# Side-chain swaps in a minibinder against a Pseudomonas racemase

A leucine on a short helix, close to a glutamate and an arginine, marks one end of this site on an Asp/Glu/hydantoin racemase from Pseudomonas. A largely hydrophobic helix forms the other end. The binder has 81 residues in three helices. All structures and changes in binding described here are predictions, not measurements.

Target: MLGIGEAAMHAASMLSVRYSILTSLPRSIHIIERNIHSYGLQRRCANIHAADIPVLELERDPAHYLRLRALGLQILRDDRSECLVMGCAGMSQWAQRLQEDLGVPVVDGVQVALKWVESLVQLRLGSSKSLSYAWPLGKVV

Starting binder: SSPLRYFLSLVRRLRRFLKRNVSGPEAERIIAELKESERRIERMIERYARDPDADPEIEEELEEEGERFPSNMARTVANNN

Each variant is built on the best design so far, initially the starting binder, and compared with it. Swaps always refer to the binder and carry forward only where stated.

## 1. F17P and E59Q

Binder Phe17, in helix 1, lies against target Glu118, Val121 and Gln122. Binder Glu59, in helix 3, touches target Pro54 and hydrogen-bonds to the backbone of Val55 and Leu56.

Applied to the starting binder, the pair is predicted to disfavor binding strongly. No reliable complex emerges. Proline probably disrupts helix 1 while removing an aromatic contact, though the swaps are not separated.

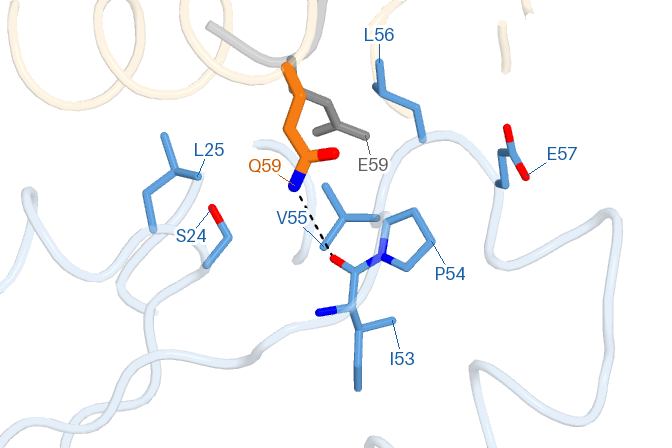
E59Q near target Pro54, Val55 and Leu56, with the old side chain gray, the new one orange and target residues blue. In every panel, a dashed line is a polar contact in that particular model; the text follows the consensus of the predictions, so the two can differ.

## 2. E26Q and T76D

Binder Glu26, in helix 2, has no lasting partner on the target. Thr76, in helix 3, rests on target Val117.

Predicted binding is on par with that of the best design so far. Gln26 stays unengaged, and Asp76 only grazes target Trp135. The binder repositions, losing contacts with target Ala113, Val117 and Val121. These losses leave the even result unexplained.

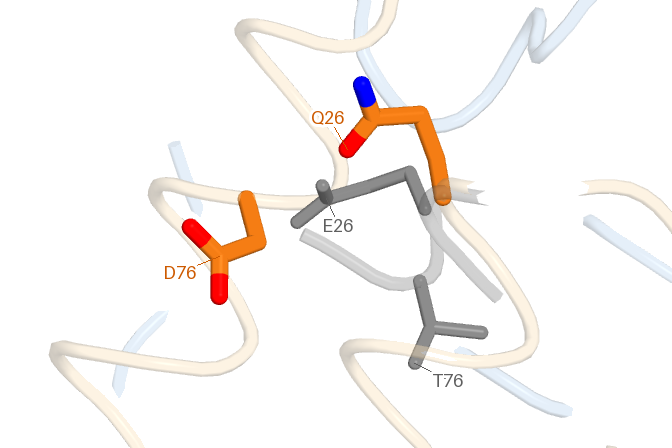
T76D and E26Q, with the old binder laid onto the new pose and no target residue near enough to draw.

## 3. P3Q and V77I

Binder Pro3, early in helix 1, touches target Leu56, Glu59 and Gln93. Val77, late in helix 3, meets target Val117 and Leu120.

Per the model, the swaps probably leave recognition intact. Gln3 trades target Glu59 for Trp94 and forms a backbone hydrogen bond to Gln93. Ile77 also reaches target Gly126, apparently too small an addition to matter.

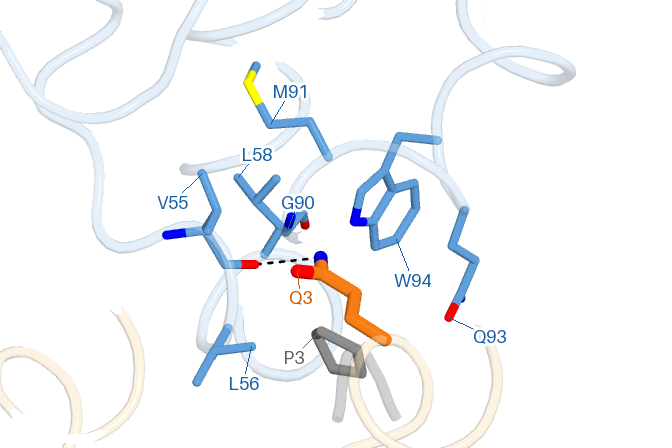
P3Q near target Leu56, Gln93 and Trp94.

## 4. E26V and L62N

Binder Glu26 is unengaged, while Leu62, in helix 3, only brushes target Val55 and Gly90.

The model says the pair greatly weakens the interface, and it finds no dependable placement for the binder. Leu62 may support the binder's fold, a role poorly suited to polar asparagine, but Val26 cannot be excluded as a cause.

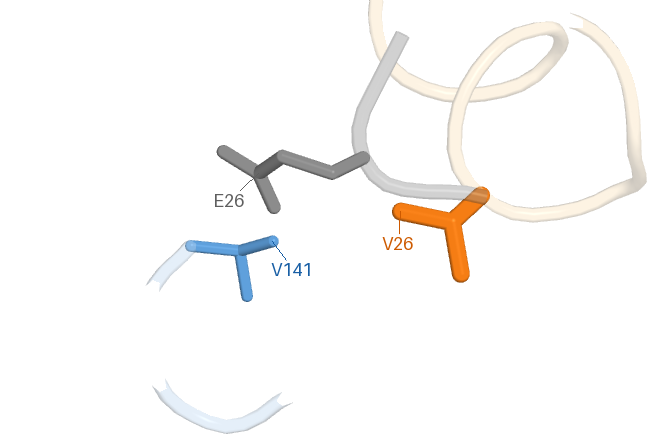
E26V near target Val141, with the variant laid onto the earlier pose.

## 5. S2D and N80F

Binder Ser2 hydrogen-bonds to target Glu59 and Gln93. Asn80, in the tail, touches target Val121 and hydrogen-bonds to the Leu125 backbone.

No effect on affinity is expected. Asp2 scarcely reaches either partner, and Phe80 keeps only Val121. Binder Ser1 gains a backbone hydrogen bond to target Gln93, which may partly compensate.

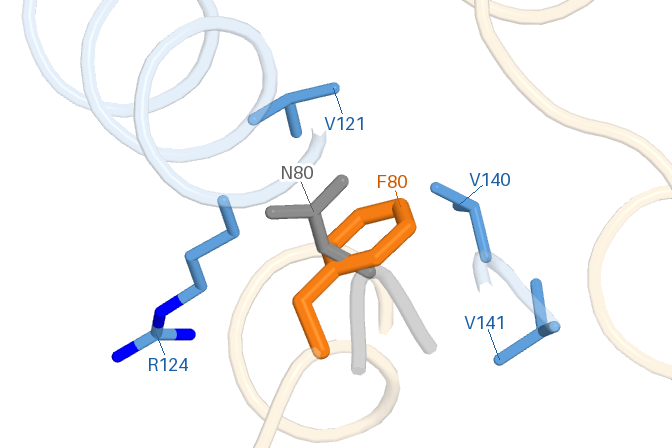
N80F near target Val121 and Arg124, with the old binder laid onto the new pose.

## 6. L4F and N81H

Binder Leu4 leans on target Leu56. The terminal Asn81 hydrogen-bonds with the target loop at Gly126, Ser127 and Lys129.

Judged against the best design so far, the modelled hold is neither firmer nor looser. Phe4 retains Leu56, and His81 merely touches Gly126. Hydrogen bonds at this exposed end probably contribute little, since water competes for them.

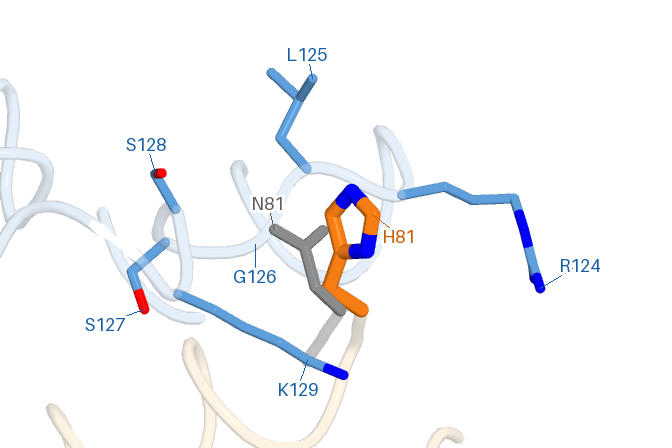
N81H beside target Gly126, Ser127 and Lys129.

## 7. E26I and A74V

Binder Glu26 has no regular partner, and Ala74, in helix 3, touches target Met1.

Applied to the best design so far, the pair is predicted to be binding-neutral. Ile26 stays unengaged, while Val74 meets target Leu2. The binder moves, and helix 3 gives up contacts with target Val110, Ala113 and Val117. Tolerance of a branched residue at 26 makes L62N the likelier cause in variant 4.

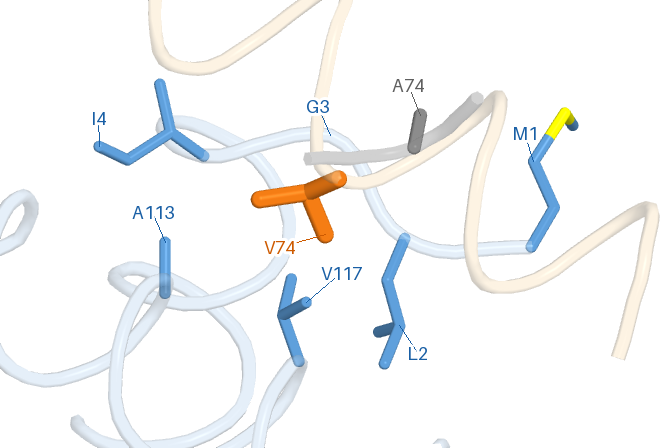
A74V near target Met1, Leu2 and Ile4.

## 8. M73R and A78L

Binder Met73, in helix 3, covers target Ala113, Leu114 and Val117. Ala78 skims target Ser127 and Lys129.

Computed binding matches that of the best design so far. Arg73 finds no stable partner, as might be expected of a charge facing a nonpolar patch. The binder settles differently, with Leu78 against target Leu120 and Val121, perhaps offsetting the loss.

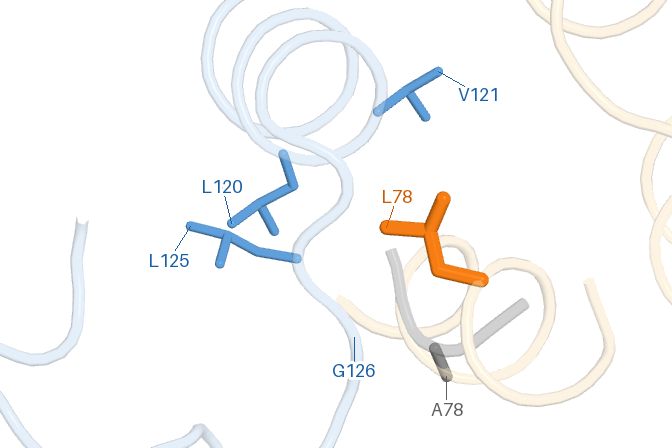
A78L near target Leu120 and Val121, with the old binder laid onto the new pose.

## 9. R13Y and Y48W

Binder Arg13, in helix 1, touches target Leu114 and forms a salt bridge with Glu118, but sits near the like-charged Lys115. Tyr48, in helix 2, contacts target Leu56 and hydrogen-bonds to Arg60.

Per the model, recognition probably stays intact. Tyr13 hydrogen-bonds to Glu118, and Trp48 lies against Leu56 and Arg60. Losing the salt bridge may be balanced by relief of the repulsion.

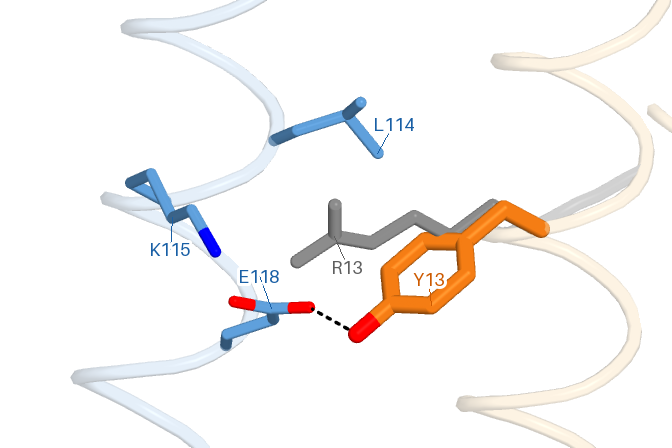
R13Y facing target Leu114, Lys115 and Glu118.

## 10. S2A and P70A

Binder Ser2 hydrogen-bonds to target Glu59 and Gln93. Pro70, within helix 3, sits against target Gly3 and Ile4.

The model says the pair strengthens the interface, so both swaps carry forward. Ala2 keeps only the backbone bond to Glu59, Ala70 touches target Met1, and binder Glu63 gains a salt bridge with target Arg27. Removing a mid-helix proline plausibly steadies helix 3, although neither swap is isolated.

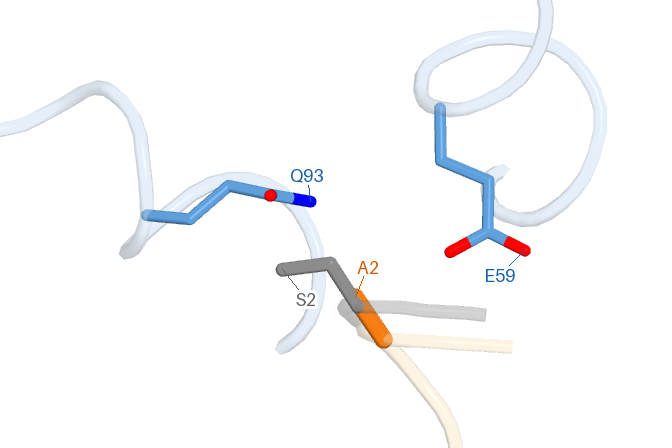
S2A near target Glu59 and Gln93.

## 11. S1A and E59N

Binder Ser1 hydrogen-bonds through its backbone to target Glu59. The binder's own Glu59 bonds to the backbone of target Val55 and Leu56.

The expected effect on affinity is nil. Ala1 preserves its backbone bond, while the shorter Asn59 only grazes target Ser24, Leu25 and Val55. The glutamate's bonds appear dispensable, strengthening the suspicion against proline in variant 1.

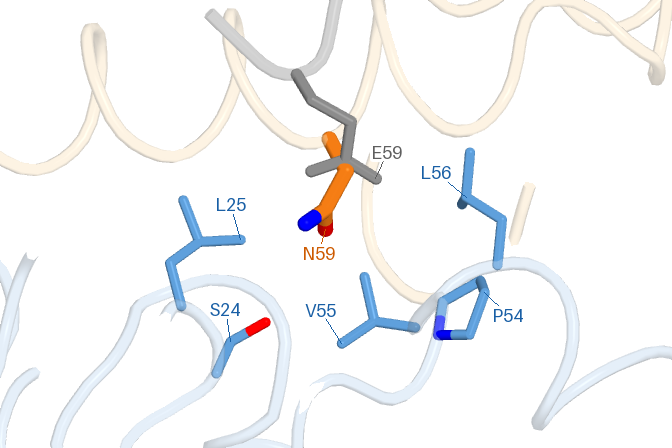
E59N near target Leu25, Val55 and Leu56.

## 12. E59V and T76I

Binder Glu59 touches target Pro54 and Leu56 alongside its hydrogen bonds. Thr76 rests on target Val117.

Against the best design so far, the predicted hold is no firmer and no looser. Val59 contacts target Leu25 and Leu56, and Ile76 keeps Val117. Binder Asp55 now bonds to the target's Leu56 backbone, possibly standing in for the glutamate.

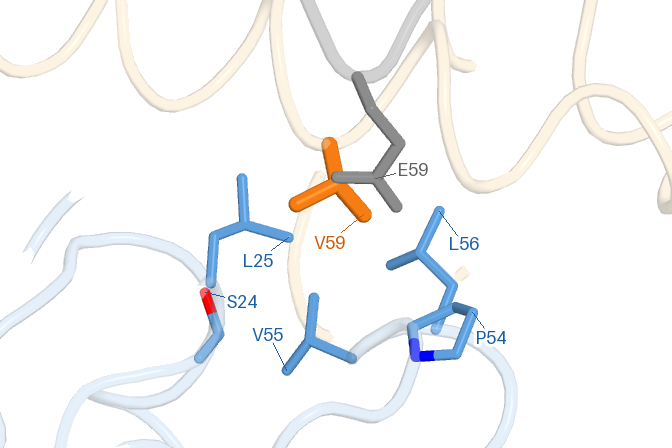
E59V near target Leu25 and Leu56.

## 13. S1A and V77I

Binder Ser1 makes its backbone bond to target Glu59, and Val77 meets target Val117 and Leu120.

Applied to the best design so far, the swaps are computed to be binding-neutral. Ala1 keeps the bond. Ile77 adds target Gly126 and a bond between its backbone and that of Ser127. As in variant 3, valine seems large enough.

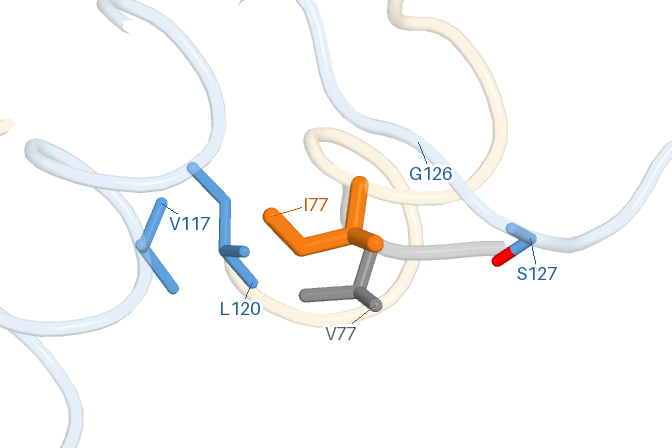
V77I among target Val117, Leu120, Gly126 and Ser127.

## 14. A2Q and N21Y

Binder Ala2 bonds through its backbone to target Glu59. Asn21, late in helix 1, brushes target Val121 and Gln122.

Predicted binding is level with that of the best design so far. Gln2 adds contact with target Gln93, and Tyr21 hydrogen-bonds to Gln122. These peripheral gains may be cancelled by loss of the salt bridge to target Arg27.

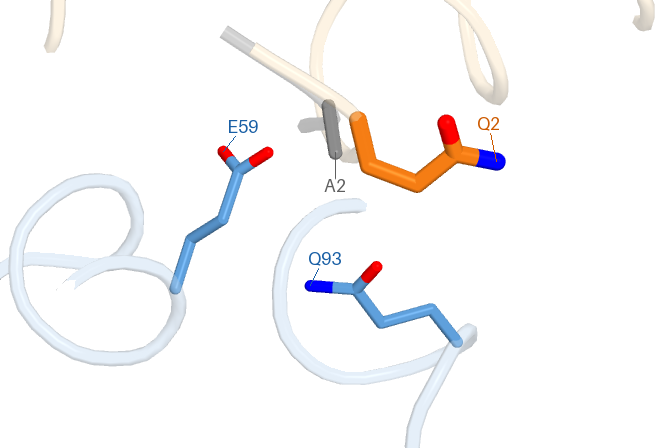
A2Q near target Glu59 and Gln93.

## 15. T76I and N79S

Binder Thr76 touches target Val117, while Asn79, ending helix 3, has no persistent partner.

Per the model, recognition is probably unchanged. Ile76 still meets Val117 and Ser79 remains free, so the extra hydrophobic bulk seems to find nothing new to cover.

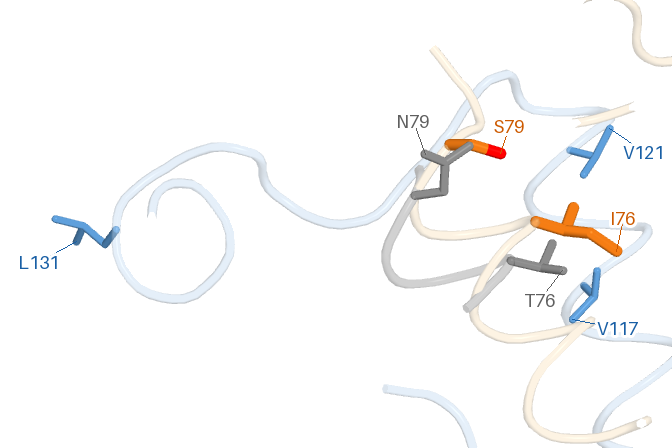
T76I and N79S near target Val117, Val121 and Leu131.

## 16. L14Q and A27V

Binder Leu14, in helix 1, lies against target Leu114. Ala27, in helix 2, does not engage the target.

The model says the pair weakens the interface. Gln14 still reaches Leu114, but a polar amide probably suits it less well. Val27 stays out of contact, though it could disturb the fold. The salt bridge to target Arg27 also disappears, as it does in several neutral variants.

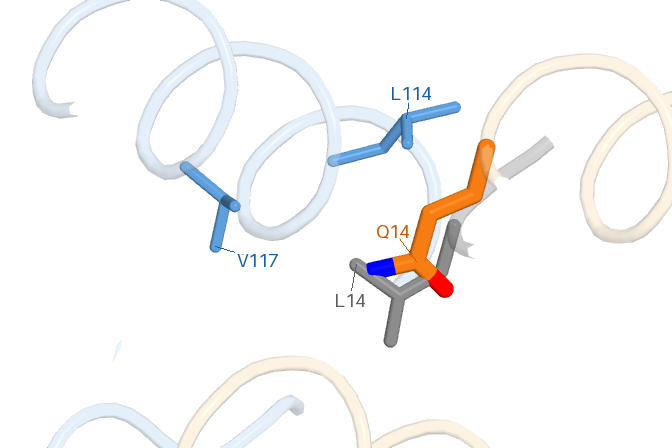
L14Q near target Leu114 and Val117.

## 17. P3A and G66E

Binder Pro3 touches target Val55, Leu56 and Glu59. Gly66, in helix 3, hardly reaches target Met1.

The expected effect on affinity is beneficial, and both swaps carry forward. Ala3 has the backbone NH that proline lacks and hydrogen-bonds to target Glu59. Glu66 contacts target Ala89, and replacing glycine may stiffen the helix. Either swap could account for the gain.

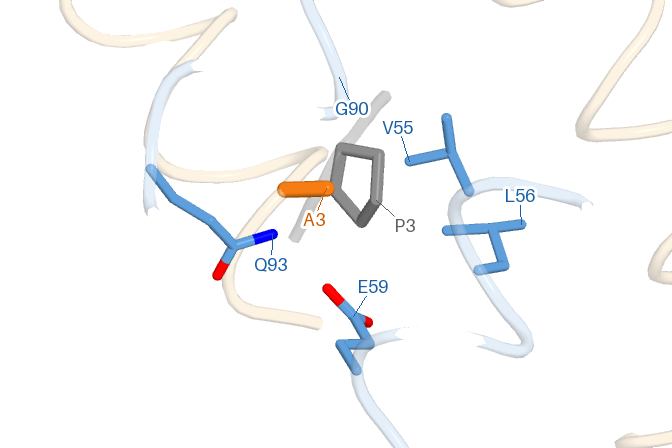
P3A near target Val55, Leu56 and Glu59.

## 18. P52Y and A70Y

Binder Pro52, at the start of helix 3, has a backbone hydrogen bond to target Arg60. Ala70 now touches target Ile4.

Judged against the best design so far, the modelled hold is firmer, and both swaps carry forward. Tyr52 lies against Arg60. Tyr70 spans target Ile4, Gly5, Val110 and Ala113 and hydrogen-bonds to the Val110 backbone. Its ring probably fills space that alanine leaves empty, though Tyr52 may share the credit.

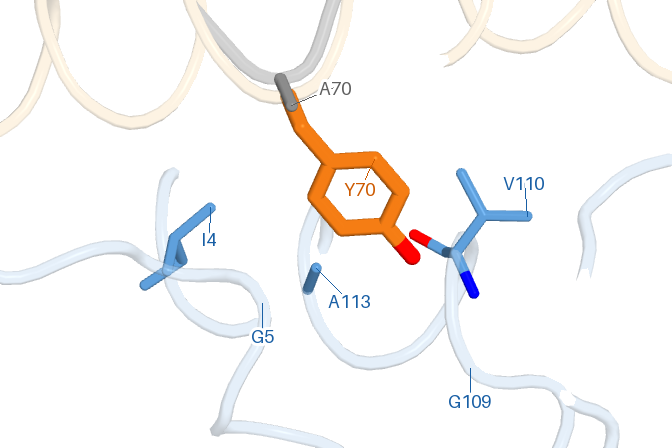
A70Y among target Ile4, Gly5, Val110 and Ala113.

## 19. A2S and Y48R

Binder Ala2 bonds through its backbone to target Glu59, and Tyr48 rests against target Leu56 and Arg60.

Applied to the best design so far, the pair is predicted to be binding-neutral. Ser2 keeps the bond, suggesting that P70A mattered more in variant 10. Arg48 bonds to the target's Leu56 backbone and forms a salt bridge with Glu59, but repulsion from Arg60 may offset this.

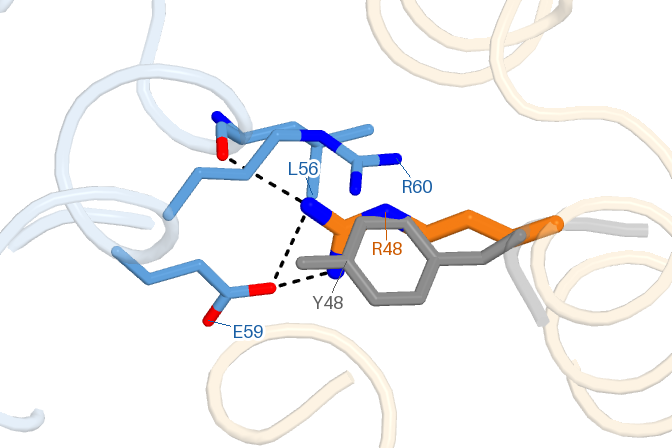
Y48R near target Leu56, Glu59 and Arg60.

## What the predictions favor

The best design overall is variant 18, which carries S2A, P3A, P52Y, G66E and P70Y relative to the start. Its interface is confidently modelled, and it is predicted to bind far better than the starting binder.

Final binder: SAALRYFLSLVRRLRRFLKRNVSGPEAERIIAELKESERRIERMIERYARDYDADPEIEEELEEEEERFYSNMARTVANNN

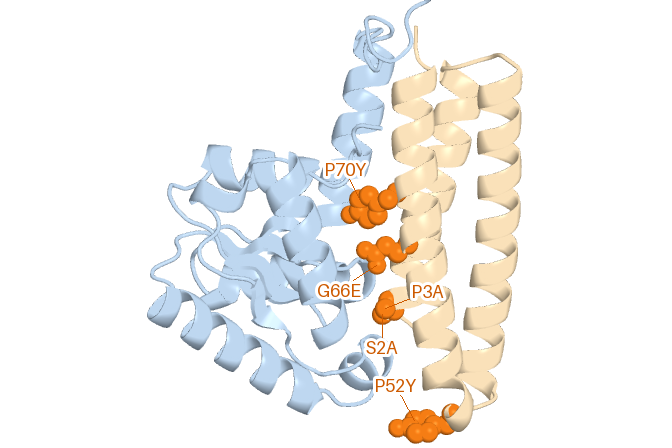
The final complex, with the target pale blue, the binder pale orange and side chains that differ from the start as orange spheres.

The predictions favor nonpolar cover for the target helix bearing Val110, Leu114, Val117 and Val121, supplied by binder Leu10, Leu14, Phe17, Met73 and Val77. Beside it, they favor a large aromatic at binder position 70, with a hydroxyl able to reach the target's Val110 backbone.

At the other end, binder Tyr48, Asp55, Ile58 and Glu59 surround target Leu56, while Tyr52 and Asp55 meet target Arg60. Free backbone NH groups at the start of helix 1 suit target Glu59, and binder Glu66 reaches target Ala89. Binder positions 2, 48, 59 and 76 and the tail tolerate varied side chains.

The predictions argue against proline or glycine within the contacting helices and against polar replacements for binder Leu14 or Leu62, although each of these lessons rests on paired swaps.